# Side-chain replacements in a minibinder against a Phocaeicola cyclophilin-like protein

A site formed mostly by β-strands, with aromatic side chains set among polar and charged ones, poses a double problem: a binder must cover nonpolar surface while leaving the polar groups with partners. Here the target is a cyclophilin-like domain-containing protein from Phocaeicola, possibly a single domain of it, and the binder is a three-helix miniprotein of 63 residues.

Target sequence: MSVIAVLLFVAVTSYGNNLGKAPIQFNKDKICNKSKTMERDTIKLHIGSKVFVAVLENNSSAMALKELLAKCNVTVEMSDYAHMEKVGTLGVRLPRNDEWIQTDSGDLILYQGHYMVIYYDRNSYSLTRLGKIINVTQDELKNALGKGNVTVVLSLE

Starting binder: DEEILWRIKRNVASRKAYERYEAKGRSEEFKKAARAFQAKYPDGDPEEEDFERFLASLEAALQ

Structure prediction before any mutation:
Amino acid sequence: MSVIAVLLFVAVTSYGNNLGKAPIQFNKDKICNKSKTMERDTIKLHIGSKVFVAVLENNSSAMALKELLAKCNVTVEMSDYAHMEKVGTLGVRLPRNDEWIQTDSGDLILYQGHYMVIYYDRNSYSLTRLGKIINVTQDELKNALGKGNVTVVLSLE
Amino acid sequence: DEEILWRIKRNVASRKAYERYEAKGRSEEFKKAARAFQAKYPDGDPEEEDFERFLASLEAALQ
């Protein structure tokens, strides 16, 4: 005859957080420095009569582009490829920071260290980010770039 | 000229593979595999043969 002994232990555990720190006092004067979005480096893209603003990536490639544009504007003669991107040479070589990324409309890319690429559709490839055109829809960007070749002038101002 | 054709070929093939994974809800799997592949070529481009093997491995994983 097997005897089944059932021992029920009811363990009541009380677990309190010991984070008894005083509330953090916020001084609203410390928050007055909220211009971070405009502190990101930006550039202009002049396409026909339109001017677009792009926020630069935080890498050595984008910094080198900024330094180039600080000396003079750069005109890029671009061709269309695969109905997703415009490509043209910068005329100089910049540092590469290739990563496998996903592009979308507005992405500015450095390809092979000396091609400027403007994406107006999606891709996934090993590329160097330079920045992103802001405050634009895909349709607005595609319309400004047109279907064929396009001249784009890059500037700081 | 030949470099641009090679670029177009690779970009189109990569976009198609990404779109297939995305359509199956597996885009994060694609991204992980792509980062692992790119890590083998930190300073340059893969050889065409290596890139083709990578794409073949992605297609095999979709089955």
């Amino acid at each position: 005859m097997s005897v089944i002994a059932v021992l029920l232990f009811v363990a009541v555990t009380s677990y309190g957080n010991n984070l008894g720190k005083a509330p953090i006092q916020f001084n609203k004067d410390k928050i007055c420095n909220k211009s971070k979005t405009m502190e990101r480096d930006t550039i202009k893209l002049h396409i026909g009569s339109k001017v677009f603003v792009a926020v630069l990536e935080n890498n050595s490639s984008a910094m080198a582009l900024k330094e180039l544009l600080a000396k003079c504007n750069v005109t890029v003669e671009m061709s269309d490829y695969a109905h997703m991107e415009k490509v043209g040479t910068l005329g100089v070589r910049l540092p590469r920071n290739d990563e496998w990324i996903q592009t979308d409309s507005g992405d500015l890319i450095l390809y092979q260290g000396h091609y400027m690429v403007i994406y107006y559709d999606r891709n996934s490839y090993s590329l160097t980010r330079l920045g992103k055109i802001i405050n634009v829809t895909q349709d607005e960007l595609k319309n400004a770039l047109g279907k064929g070749n396009v001249t784009v002038v890059l500037s700081l101002e | 000229d030949e470099e641009i054709l090679w670029r177009i070929k690779r970009n189109v093939a990569s976009r198609k593979a990404y779109e297939r994974y995305e359509a199956k809800g597996r885009s994060e799997e694609f991204k992980k595999a792509a980062r692992a592949f790119q890590a083998k070529y930190p300073d340059g481009d893969p050889e065409e043969e290596d890139f083709e093997r990578f794409l073949a491995s992605l297609e095999a994983a979709l089955q």

All structures and binding effects described here come from computation, not experiment. Each variant is built on and compared with the baseline, the best design up to that point. Replacements are always in the binder.

## 1. Arg15 to Glu

Replacing Arg15 with Glu in helix 1 is expected to hurt. The arginine forms a salt bridge with target Asp121, hydrogen-bonds to the backbone of target Arg122 and rests against target Asn123. The variant has no reliable modelled pose, plausibly because glutamate cannot supply these polar interactions and faces a like charge.

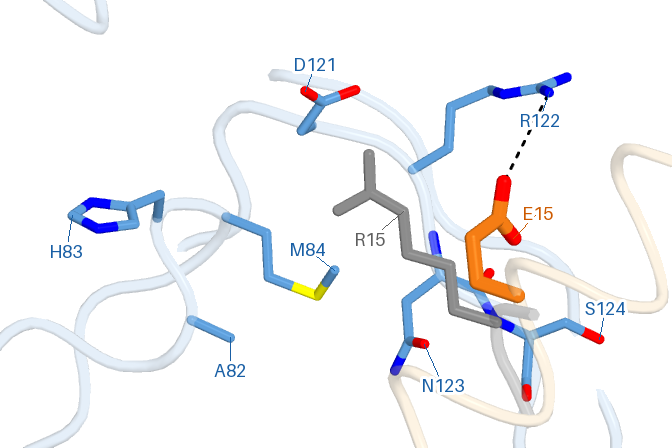
Arg15 to Glu near target Asp121, Arg122 and Asn123, with the old side chain gray, the new one orange and target residues blue. Throughout, dashed lines are the polar contacts of just the one model drawn; the text follows the consensus of the predictions, so the two can differ.

## 2. Ala34 to Leu

Leu in place of Ala34, in helix 2, is predicted to diminish binding. Alanine lies against target Trp100, whereas the variant cannot be placed with confidence. The space beside the indole ring may be too tight for leucine.

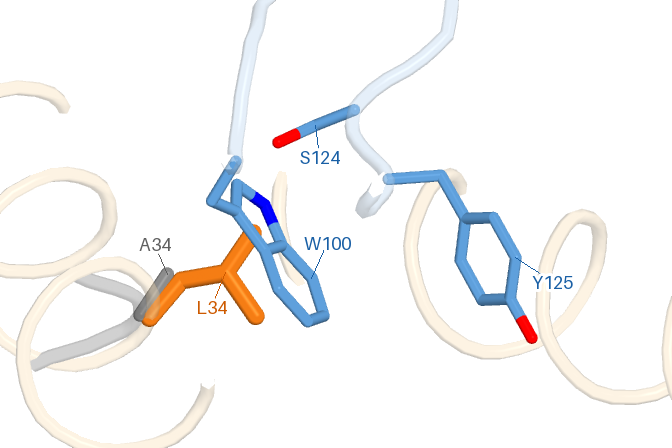
Ala34 to Leu, overlaid on the earlier pose, with target Trp100.

## 3. Gln38 to Glu

Changing Gln38 to Glu in helix 2 is expected to hurt. Glutamine contacts target Trp100 and hydrogen-bonds to the backbone of target Asp98. The variant's pose is uncertain, but a carboxylate probably fits poorly near the target's acidic Asp98 and Glu99.

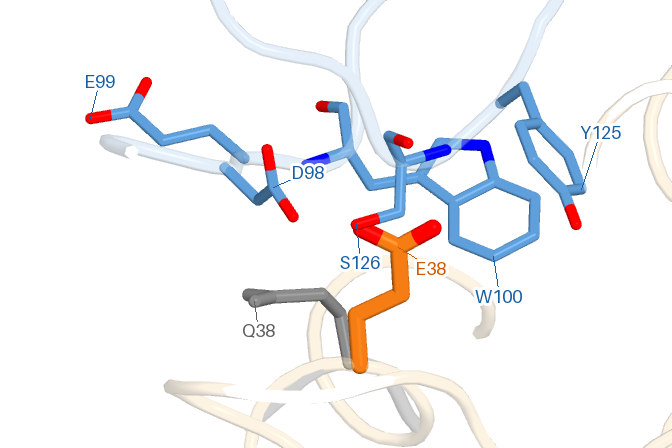
Gln38 to Glu, overlaid on the earlier pose, with target Asp98, Glu99 and Trp100.

## 4. Arg7 to Phe and Ser14 to Leu

Together, Arg7 to Phe and Ser14 to Leu are predicted to diminish binding. In helix 1, Arg7 lies along target Tyr111 and Ser14 hydrogen-bonds to the backbone of target Ser124. With both made hydrophobic, no dependable pose emerges, and either could be responsible.

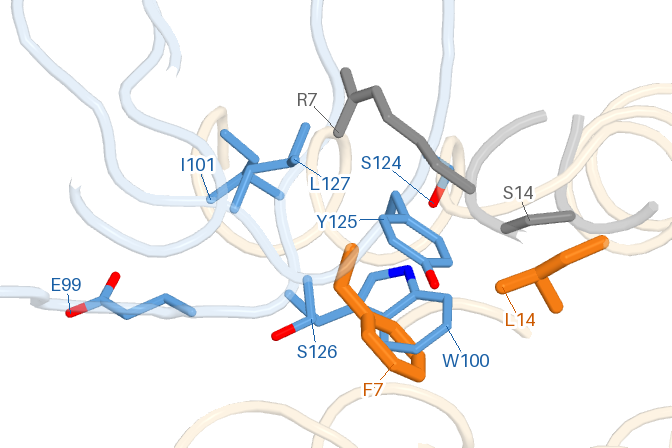
Arg7 to Phe and Ser14 to Leu, overlaid on the earlier pose, with target Trp100, Ser124 and Tyr125.

## 5. Phe30 to Leu and Phe54 to Ser

The pairing of Phe30 to Leu with Phe54 to Ser is expected to hurt. These rings, from helices 2 and 3, both meet target Trp100, and Phe30 also reaches target Ser124. The variant's placement is unresolved; smaller side chains may weaken the cover over the tryptophan or the binder's own core.

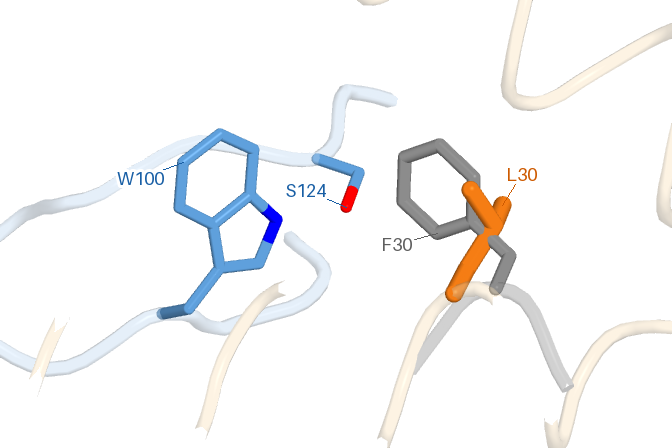
Phe30 to Leu, overlaid on the earlier pose, with target Trp100 and Ser124.

## 6. Arg15 to Phe and Phe30 to Val

Arg15 to Phe with Phe30 to Val is predicted to diminish binding. The pair removes the salt bridge to target Asp121 and a ring beside target Trp100, leaving no trustworthy pose. This agrees with variants 1 and 5 without separating the two effects.

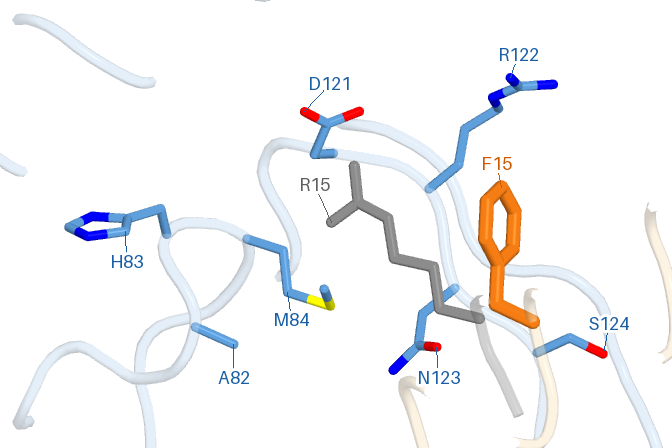
Arg15 to Phe near target Asp121, Arg122 and Asn123.

## 7. Val12 to Ala

Shortening Val12 to Ala in helix 1 is expected to make little difference. Valine only grazes target Ala82, and alanine has no persistent contact, which suggests a peripheral position. Contacts elsewhere are both gained and lost, and the starting design remains the baseline.

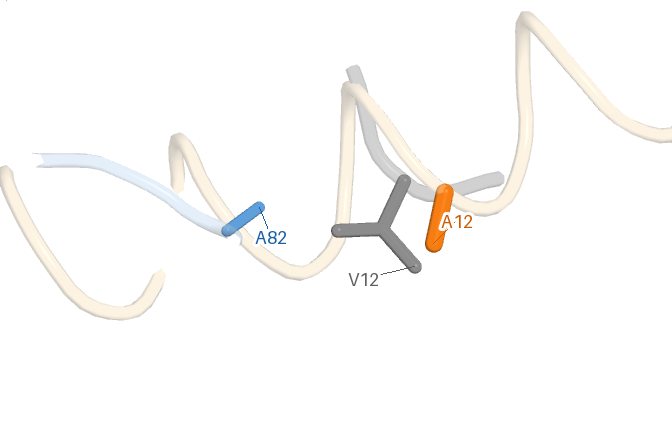
Val12 to Ala beside target Ala82.

## 8. Arg35 to Leu and Phe51 to Gln

Combining Arg35 to Leu and Phe51 to Gln is expected to hurt. Arg35 in helix 2 merely brushes target Trp100, while Phe51 in helix 3 contacts both that ring and target Tyr125. The variant lacks a credible pose. Loss of the phenyl ring is the likelier cause, though it is not tested alone.

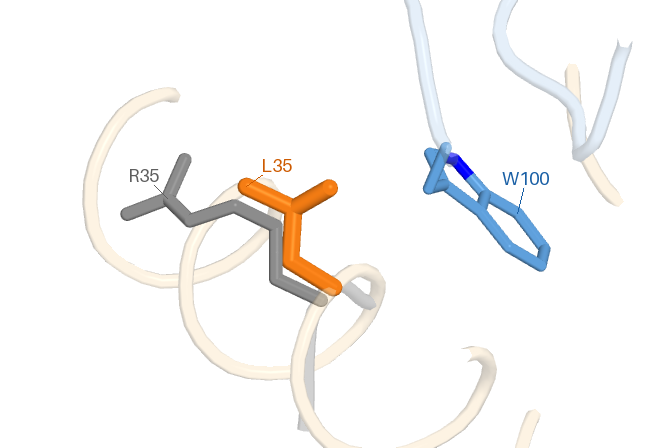
Arg35 to Leu, overlaid on the earlier pose, with target Trp100.

## 9. Arg10 to Phe and Gln38 to Pro

Arg10 to Phe plus Gln38 to Pro is predicted to diminish binding. Arg10 in helix 1 lies against target Tyr125 and hydrogen-bonds to it. Phenylalanine cannot make that bond, and proline may distort helix 2 beside target Trp100. The pose is too uncertain to distinguish these explanations.

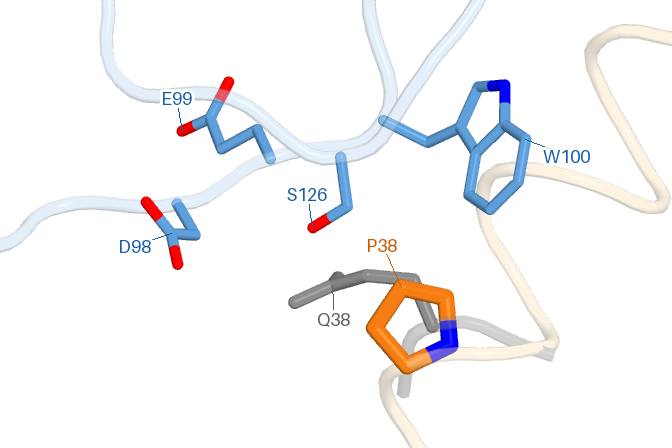
Gln38 to Pro, overlaid on the earlier pose, with target Asp98 and Trp100.

## 10. Tyr18 to Trp

Replacing Tyr18 with Trp in helix 1 is predicted to boost binding greatly. Tyrosine contacts target Gln102 and Ser124; tryptophan keeps both and adds target Arg122 and Asn123. Binder Asn11 also gains a hydrogen bond to target Asn123. The broader ring appears to cover this polar stretch more fully, and the variant becomes the baseline.

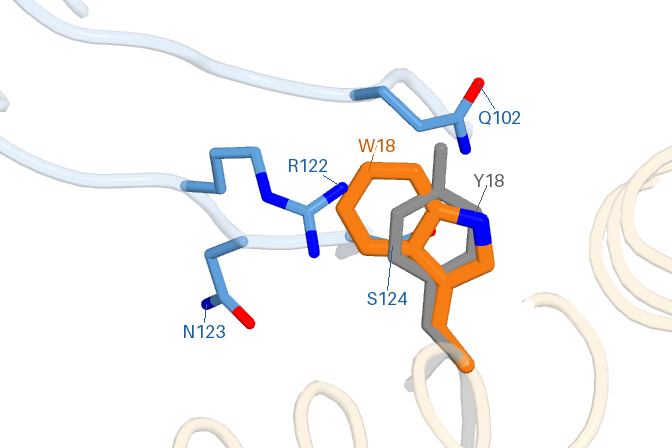
Tyr18 to Trp with target Gln102, Arg122, Asn123 and Ser124.

## 11. Arg10 to Ala, Ser14 to Phe and Lys31 to Leu

Arg10 to Ala, Ser14 to Phe and Lys31 to Leu together are expected to hurt severely. In the baseline, Arg10 and Ser14 flank target Tyr125, Ser14 bonds to the backbone of target Ser124, and Lys31 in helix 2 meets target Gln102. No convincing pose remains. Crowding at position 14 would fit both this result and variant 4, but neither isolates it.

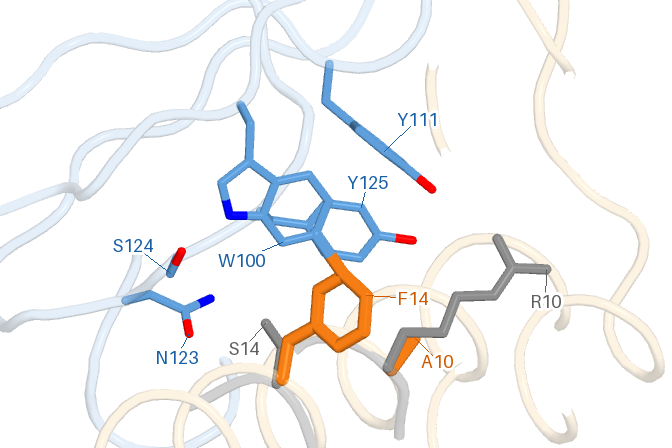
Ser14 to Phe and Arg10 to Ala with target Trp100, Ser124 and Tyr125.

## 12. Ile4 to Glu

Ile4 to Glu, early in helix 1, is predicted to diminish binding sharply. Isoleucine sits against target Tyr81, whereas glutamate only skims target Tyr115. Binder Gln38 gains a hydrogen bond to target Ser126, but Asn11 loses its bond to target Asn123. A charged group seems a poor substitute for hydrocarbon on this aromatic patch.

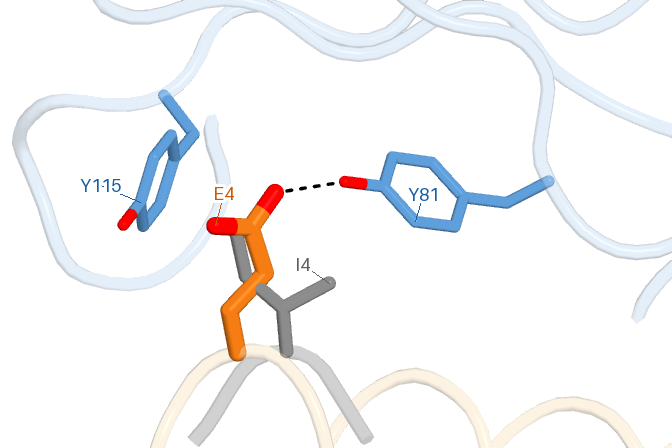
Ile4 to Glu with target Tyr81 and Tyr115.

## 13. Gly44 to Asp

Asp in place of Gly44, in the loop after helix 2, is expected to hurt. Glycine has no stable target contact, and aspartate makes only a glancing one with target Arg96. Binder Arg10 gains a hydrogen bond to target Tyr125, while Asn11 loses its bond to target Asn123. These contacts do not clearly explain the result.

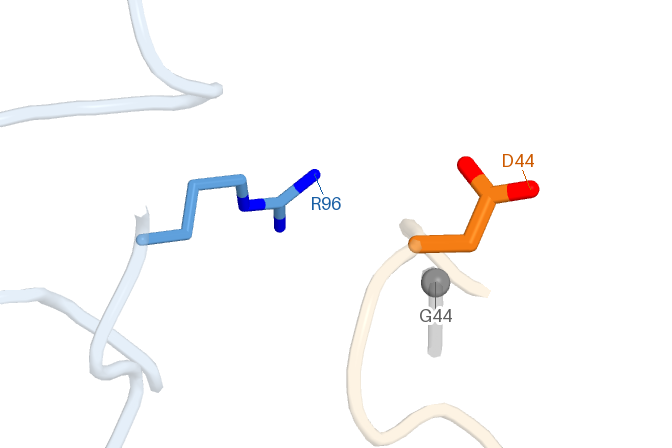
Gly44 to Asp near target Arg96.

## 14. Asn11 to Ser and Gly44 to Asp

Asn11 to Ser combined with Gly44 to Asp is predicted to boost binding. Serine, in helix 1, keeps the hydrogen bond to target Asn123 and trades contact with target Met84 for target Tyr125. Asp44 has no lasting contact. Because Asp44 alone is unfavorable on the same baseline, the gain points to Ser11, at least in this pairing. Both replacements are carried forward.

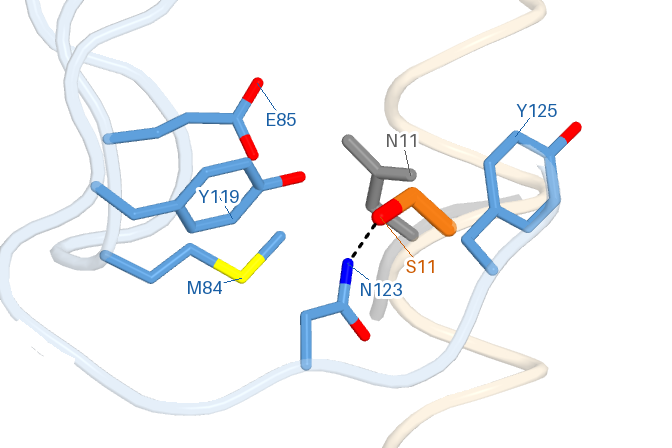
Asn11 to Ser with target Met84, Asn123 and Tyr125.

## 15. Asp45 to Ser

The loop replacement Asp45 to Ser is expected to leave binding about the same. Aspartate forms a salt bridge with target Arg96 and a hydrogen bond with target Gln112, and serine retains neither. Exposed polar contacts may add little because water competes for them. The baseline is kept.

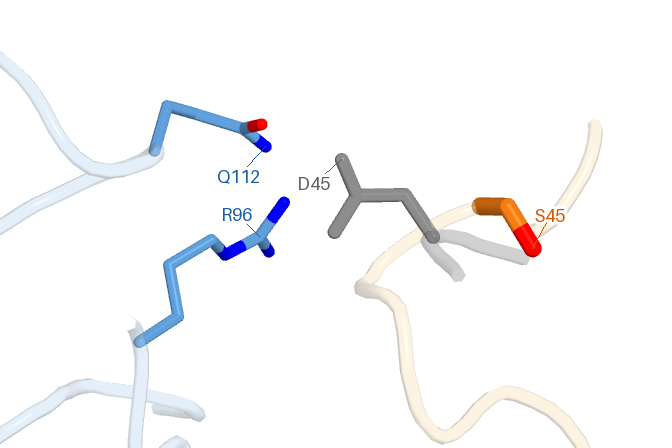
Asp45 to Ser with target Arg96 and Gln112.

## 16. Ala17 to Leu, Gln38 to Phe and Asp45 to Ser

The combination of Ala17 to Leu, Gln38 to Phe and Asp45 to Ser is expected to help. Phe38 gives up glutamine's bond to the backbone of target Asp98 but spans target Trp100, Tyr125 and Ser126. Ser45 hydrogen-bonds to target Tyr111 and Gln112, while position 17 in helix 1 has no steady contact before or after.

The pose also shifts. Binder Asp1 engages target Tyr81 and Tyr115, and binder Glu3 bonds to target Tyr111. Meanwhile, binder Ser11, Ser14 and Trp18 lose their packing on target Tyr125, bond to target Ser124 and packing on target Gln102, respectively. Aromatic contact from Phe38 is a plausible contributor, but it is not isolated. All three replacements enter the baseline.

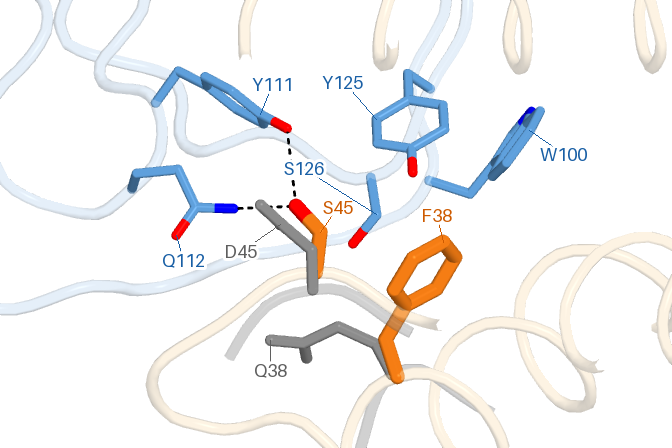
Gln38 to Phe and Asp45 to Ser, with the old binder overlaid on the new pose, near target Trp100, Tyr111, Gln112 and Tyr125.

## 17. Ser11 to Asn

Returning Ser11 to Asn is predicted to have little effect on binding. Both residues hydrogen-bond to target Asn123 and the backbone of target Ser124, and asparagine adds some packing against the former. Either seems adequate in this pose, so the advantage inferred for serine in variant 14 probably depends on context. Ser11 is retained.

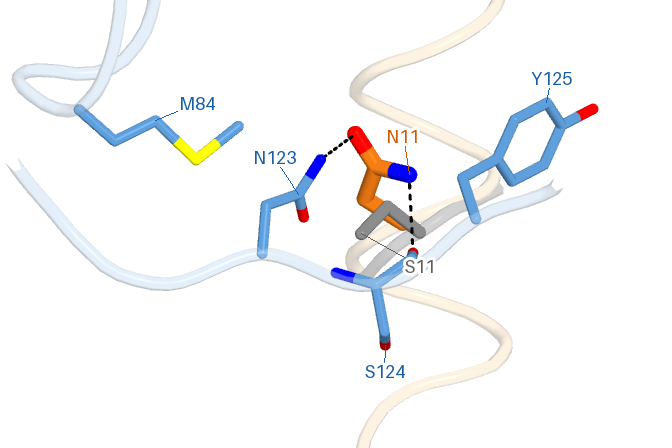
Ser11 to Asn with target Asn123 and Ser124.

## Final design and site requirements

Variant 16 is the best overall, carrying Ser11, Leu17, Trp18, Phe38, Asp44 and Ser45. It is predicted to bind far better than the starting design, and its interface is modelled with confidence.

Final binder: DEEILWRIKRSVASRKLWERYEAKGRSEEFKKAARAFFAKYPDDSPEEEDFERFLASLEAALQ

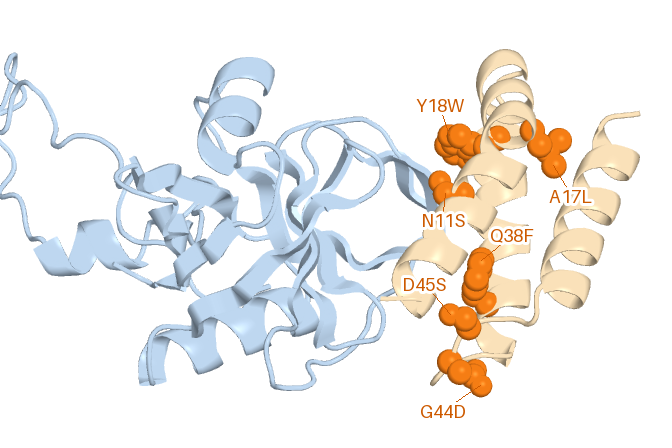
The final complex, with the target pale blue, the binder pale orange and side chains that differ from the start as orange spheres.

The predictions favor close coverage of two aromatic regions. At target Trp100 and Tyr125, this means large rings at binder positions 18, 30, 38 and 51, with small residues at 34 and probably 14. Trp18 is the clearest single gain. At target Tyr81, it means aliphatic side chains, notably Ile4, accompanied by Leu5 and Ile8.

Between these regions, the models favor a compact hydrogen-bonding residue at position 11, facing target Asn123. They also retain Arg10 against target Tyr125, and Arg7, which in the final pose pairs with target Glu85 and lies on both target tyrosines 111 and 125. Arg15 appears important in the starting pose, although it is not among the final contacts. Positions 12 and 45 tolerate smaller side chains.

The predictions argue against glutamate at 4, 15 or 38 and leucine at 34. Less directly, since these come only in combinations, they disfavor bulk at 14, proline in helix 2 and removal of the phenylalanines at 30, 51 and 54.